# Nanobody recognition of a Eubacteriales ubiquitin-like domain

The nanobody covers a surface of strands, loops and helical edges on a ubiquitin-like domain-containing protein from Eubacteriales. This surface combines hydrophobic patches, charged side chains and an exposed stretch of backbone.

Target sequence: MIIIDVEVPLLDKKYDVQIDENTPVYEVKEEITDMICRKEQCVLVGKIERLLIWDMQSGKRLDEKLTAWESGLVTGSRLMLV

Starting nanobody: EVQLLESGGGEVQPGGSLRLSCAASGFTFSLVPLSWYRQAPGKQREWVSTITVKGTAFYAESVKGRFTISRDNAKNTLYLQMSSLRAEDTAVYYCAKGGTPTSGDMLLEDDIYWGQGTLVTVKP

Numbering is sequential along each chain and follows no antibody scheme. The binder's CDR1 and CDR2 loops lie over target residues E7 to D12, its framework rests against target W54, M56 and M80, and its CDR3 loop pairs with the backbone of target V43 and V45. All structures and binding effects described here are computed, and none has been tested experimentally. Each trial mutates the running best, initially the starting nanobody, and is compared with it.

## CDR2 and the CDR3 strand pairing

Trial 1 combines K to G at position 54 with D to V at position 105 and is predicted to be strongly deleterious. Binder K54 originally lies against target D12, while binder D105 hydrogen-bonds to the backbone of target V43. The variant cannot be placed reliably on the target, and either mutation could be responsible.

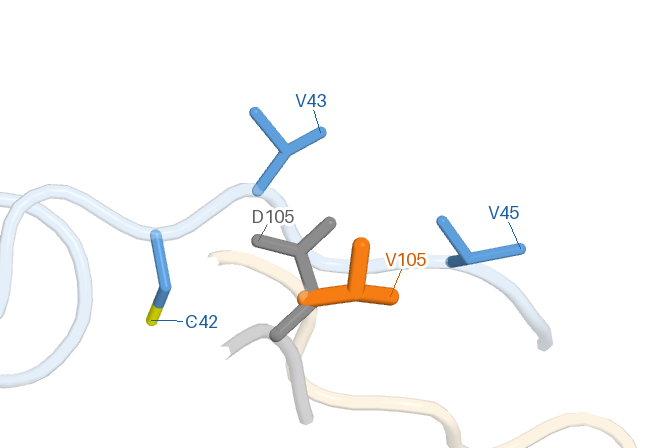
D to V at position 105 beside target C42, V43 and V45, with the old side chain gray, the new one orange and target residues blue. The close-ups each come from a single predicted structure, whose polar contacts are dashed; only those that persist from model to model count as bonds in the text.

In trial 2, T to I at position 56 is also predicted to be strongly deleterious. The threonine only grazes target D12, and the variant has no dependable modeled arrangement. A small polar group may suit this acidic neighbor better than a hydrocarbon does.

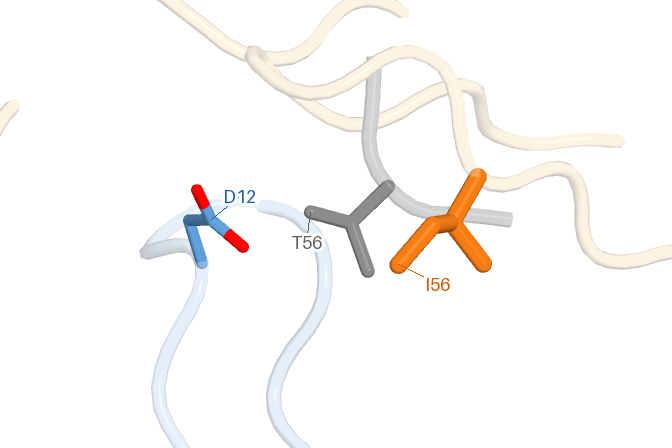
T to I at position 56, near target D12.

Trial 3 makes D to M at position 105, with a strongly deleterious predicted effect. Methionine cannot reproduce the aspartate's hydrogen bond to the backbone of target V43. That loss may matter, although the new complex is too uncertain to inspect.

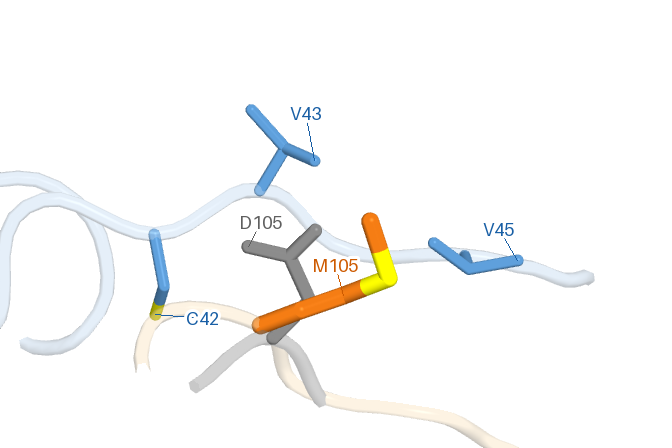
D to M at position 105, with target C42, V43 and V45.

For T to Y at position 52, trial 4, the prediction is strongly deleterious. Binder T52 fits against target P9 and D12, where a large aromatic ring may lack room. No trustworthy contacts emerge for the tyrosine.

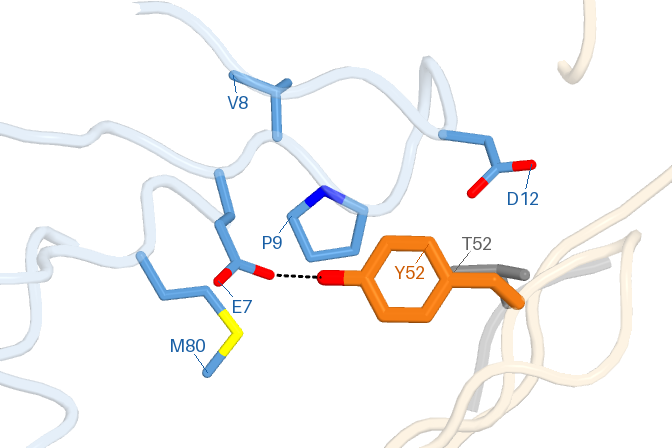
T to Y at position 52, with target E7, P9 and D12.

Trial 5, F to D at position 58, is predicted to be strongly deleterious. The phenylalanine rests on target E7, M56 and M80, whereas the variant's placement is unresolved. Aspartate would bring a negative charge close to target E7, making repulsion a plausible cause.

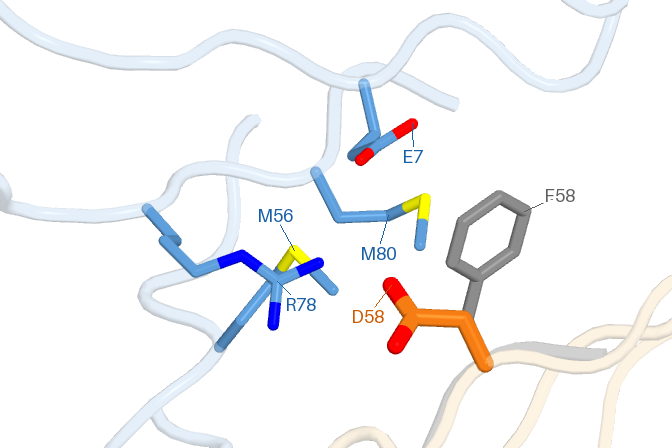
F to D at position 58, overlaid on the earlier pose, with target E7, M56, R78 and M80.

The mutation in trial 6, D to G at position 110, is predicted to be deleterious. Binder D110 hydrogen-bonds to target R50 through its own backbone, which glycine could also do. Added loop flexibility may be the cost, but there is no reliable model of the variant to show this.

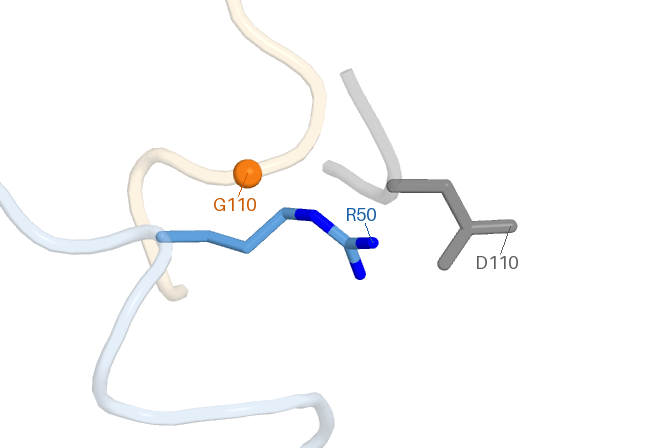
D to G at position 110, overlaid on the earlier pose beside target R50.

## The target's P9–L10 loop and neighboring surfaces

Trial 7 pairs P to M at position 33 with D to M at position 105, a combination predicted to be deleterious. The original residues contact target P9 and the backbone of target V43, respectively, and their replacements cannot be located with confidence. The penalty is milder than for binder M105 alone, for reasons the contacts do not reveal.

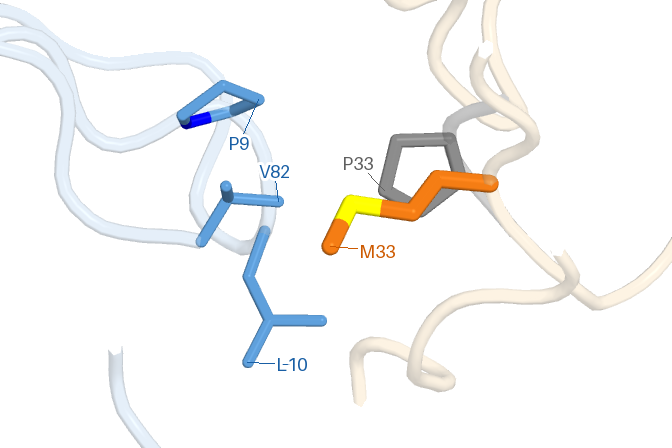
P to M at position 33, with target P9, L10 and V82.

In trial 8, G to F at position 99 is predicted to be beneficial. Glycine scarcely reaches target L10, whereas phenylalanine settles against target L10, R50, L51 and V82. The ring probably buries a largely hydrophobic patch that glycine leaves uncovered. This variant becomes the running best.

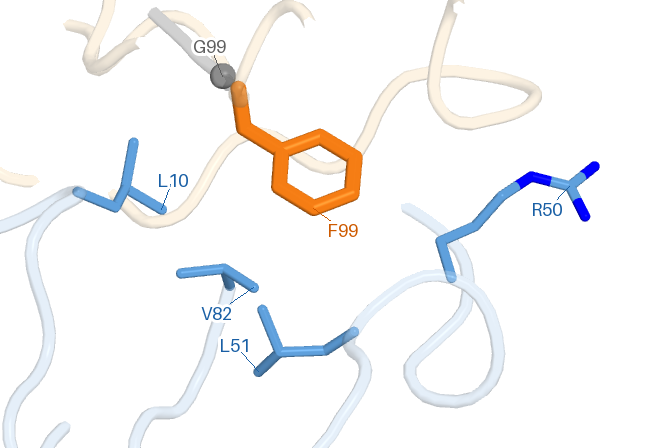
G to F at position 99, with target L10, R50, L51 and V82.

Trial 9 introduces F to Y at position 58 and M to R at position 106, with a deleterious predicted result. Tyrosine keeps the ring's contacts and adds a hydrogen bond to target E7. Arginine, however, loses the methionine's packing against target L10, L11, T33 and L44 and its backbone bonds to target V43 and V45. Binder D105 and L108 also lose their bonds to that strand, suggesting that a charge at position 106 unsettles the whole pairing.

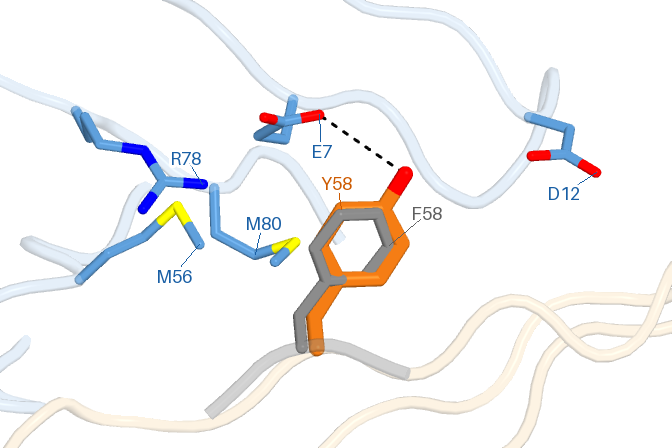
F to Y at position 58, with target E7, M56 and M80.

D to Y at position 110, in trial 10, is predicted to be deleterious. In place of the bond to target R50, tyrosine lies against target L44, G46, K47, I48 and L51 and hydrogen-bonds to target V45 and I48. Elsewhere, binder E61 and D105 lose hydrogen bonds and binder F99 leaves target R50, so this rearrangement may cost more than the new contacts provide.

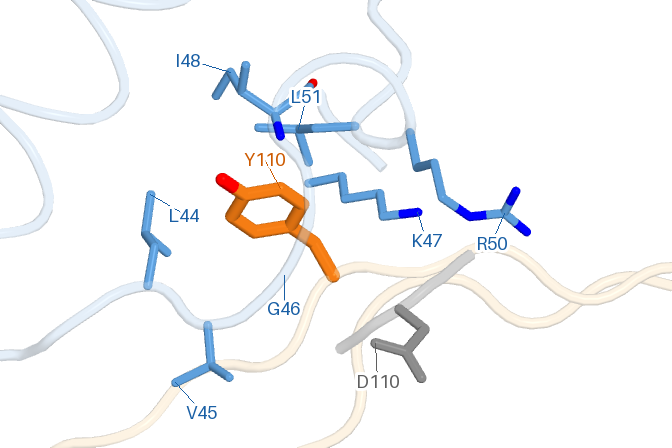
D to Y at position 110, with the old binder overlaid on the new pose beside target L44 to I48, R50 and L51.

Trial 11 joins P to V at position 33 with D to R at position 105 and is predicted to be beneficial. Valine retains the contact with target P9, while arginine trades the bond to target V43 for packing against target V45. Binder G104 now pairs with the backbone of target V43, and binder M106 shifts from target L10 and L44 toward C37 and C42. The new backbone bond may compensate for losing aspartate, though neither mutation can be credited alone. Both are carried forward.

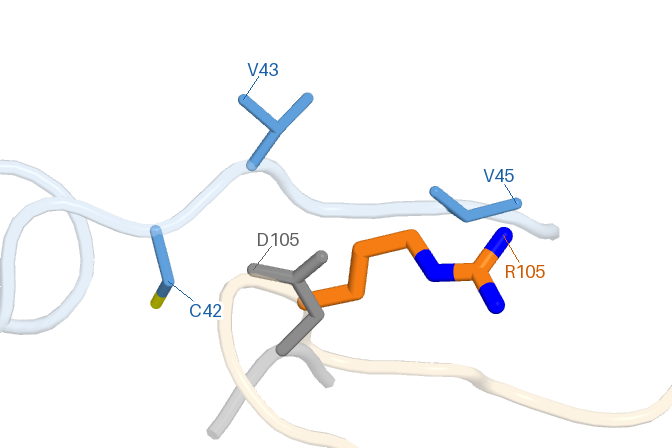
D to R at position 105, with target C42, V43 and V45.

## The target's E7 patch and V43–V45 strand

Together, F to L at position 58 and L to R at position 107 are predicted to be beneficial in trial 12. Binder L58 keeps contact with target E7 and M56 but not P9 or M80, and binder R107 only brushes target V45, where leucine had packed. The gain may therefore be indirect: binder T52 now hydrogen-bonds to target D12, and binder K54 and M106 regain target D12 and L44, respectively. Both mutations enter the running best.

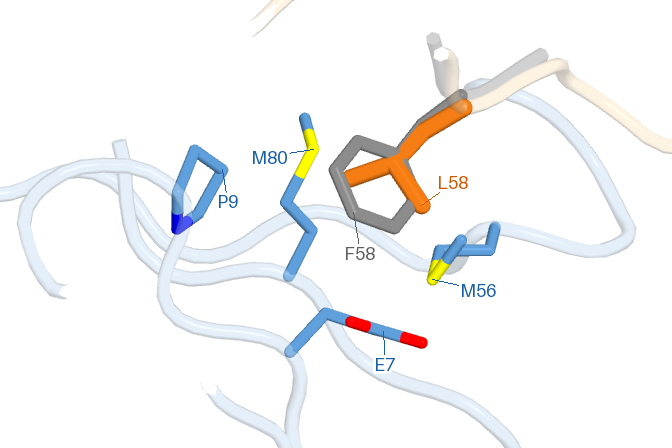
F to L at position 58, with target E7, P9, M56 and M80.

Trial 13 makes L to E at position 58 and G to L at position 104, and the prediction is strongly deleterious. Glutamate keeps the leucine's contacts and forms salt bridges with target K14 and R78, but sits near the like charge of target E7. Binder L104 preserves the backbone bond to target V43. Repulsion would agree with trial 5, although replacing the glycine could also strain the loop.

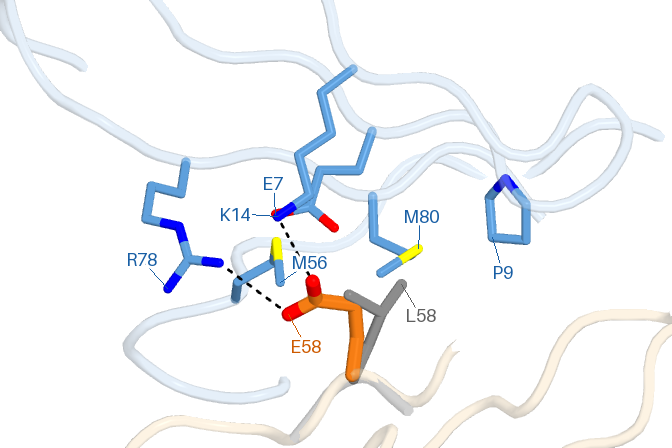
L to E at position 58, with target E7, K14, M56, R78 and M80.

In trial 14, P to S at position 101 with E to G at position 109 is predicted to be deleterious. Serine still touches target L10, glycine retains the backbone bond to target R50, and binder M106 exchanges target C37 for L10. These contacts explain little, but both mutations could make CDR3 more flexible.

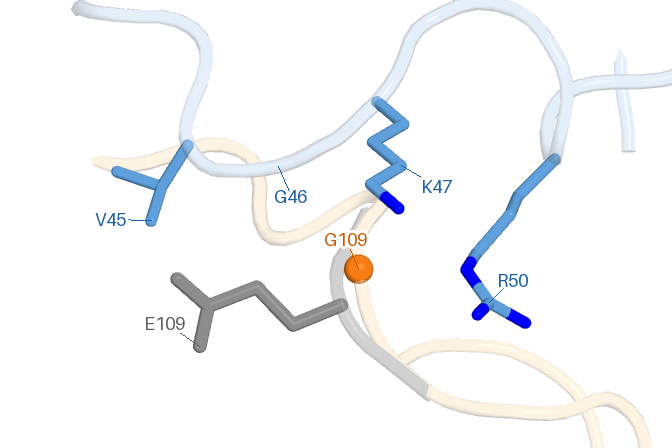
E to G at position 109, with target V45, G46, K47 and R50.

Trial 15 combines R to V at position 105 and M to G at position 106, with a deleterious predicted effect. Both new residues merely skim the target, giving up the arginine's contact with target V45 and the methionine's backbone bonds and packing against target C37, C42 and L44. Binder G104 also loses its backbone bond. As in trial 9, methionine appears to anchor the pairing, though its contribution is not isolated.

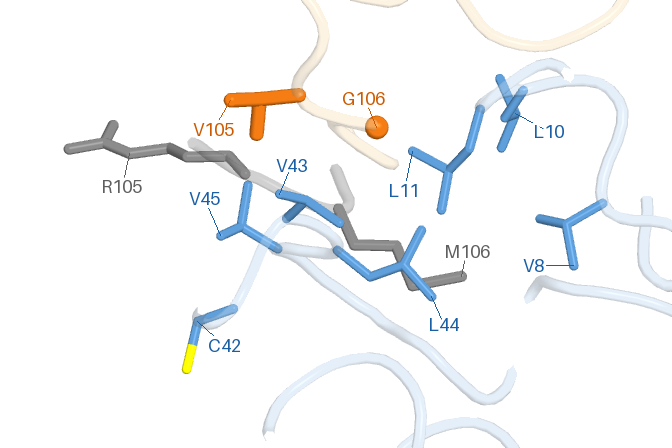
M to G at position 106 and R to V at position 105, with target L10, L11 and C42 to V45.

L to S at position 58, trial 16, is predicted to be beneficial. Serine replaces packing against target E7 and M56 with a hydrogen bond to E7, and binder E61 gains a salt bridge to target R78. A small, uncharged hydrogen-bond donor seems well suited to the nearby carboxylate. The running best now includes this serine.

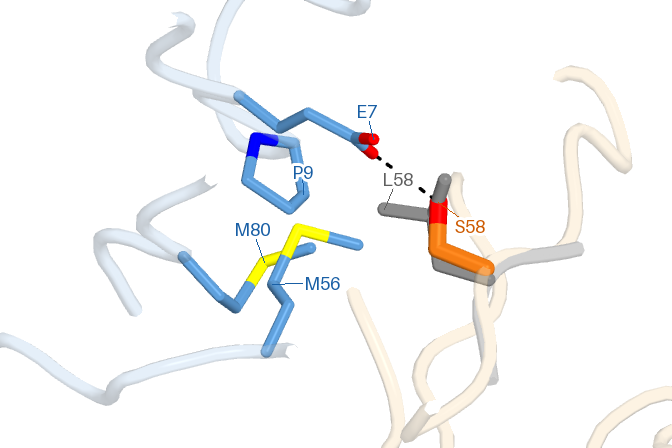
L to S at position 58, with target E7, P9, M56 and M80.

Trial 17, M to A at position 106 with I to A at position 112, is predicted to be deleterious. Binder A106 touches target L10 instead of T33, I36, C37 and L44, keeping the backbone bond to target V45 but not V43. Binder A112 loses the isoleucine's contact with target R50. Either shortened side chain could contribute by burying less surface.

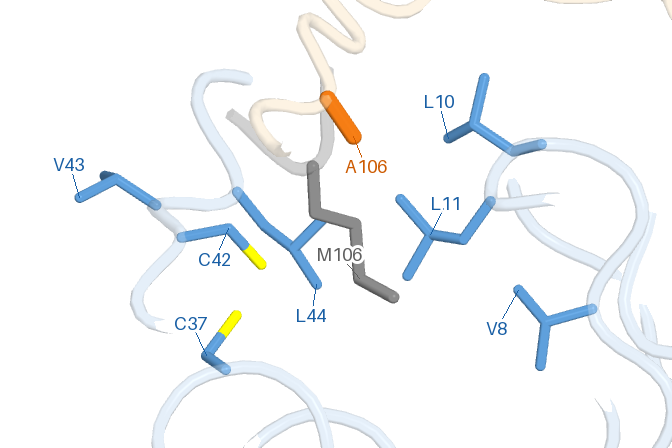
M to A at position 106, with target L10, C37, V43 and L44.

In trial 18, E to G at position 109 is predicted to be strongly deleterious. Packing against target V45 and G46 gives way to a backbone bond with target R50, which binder F99 no longer touches. These changes hardly account for so large an effect, but a looser CDR3 would fit both this result and trial 14.

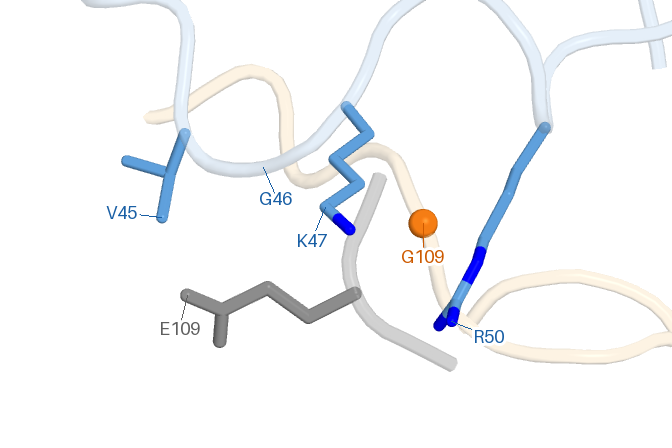
E to G at position 109, beside target V45, G46, K47 and R50.

## The interface as a whole

The best design overall is that of trial 16, which carries V33, S58, F99, R105 and R107. Relative to the start, these mutations together are predicted to be strongly beneficial, and the interface is modeled with confidence.

Final nanobody: EVQLLESGGGEVQPGGSLRLSCAASGFTFSLVVLSWYRQAPGKQREWVSTITVKGTASYAESVKGRFTISRDNAKNTLYLQMSSLRAEDTAVYYCAKGFTPTSGRMRLEDDIYWGQGTLVTVKP

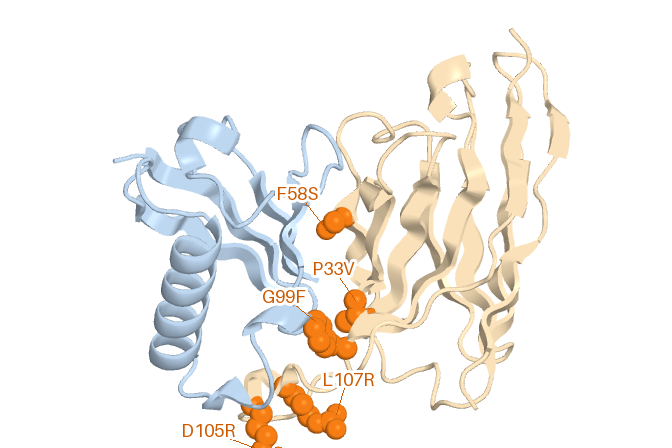
The whole final complex, with the target pale blue, the binder pale orange and side chains that differ from the start as orange spheres.

The predictions favor a binder whose CDR3 pairs with target V43 and V45 through the backbone of positions 104, 106 and 108. Hydrophobic side chains support this pairing, with binder M106 against the target helix and binder L108 against target L44 and L51. An aromatic ring at binder position 99 covers the patch formed by target L10, L51 and V82, while framework Y37 and W47, never varied here, rest on target W54.

In CDR2, the predictions favor small hydroxyl-bearing side chains facing the target's acids: serine at position 58 for target E7, and threonines at 52 and 56 for target D12. Binder V33 and R105 are supported only as a pair, and R107 only alongside a mutation at 58.

The binder changes to avoid, on these predictions, are an acidic residue at 58, bulkier residues at 52 or 56, methionine at 105, glycine at 109 or 110, tyrosine at 110 and, probably, replacement of M106. Added contacts at one position do not ensure better predicted binding, particularly when they displace interactions elsewhere.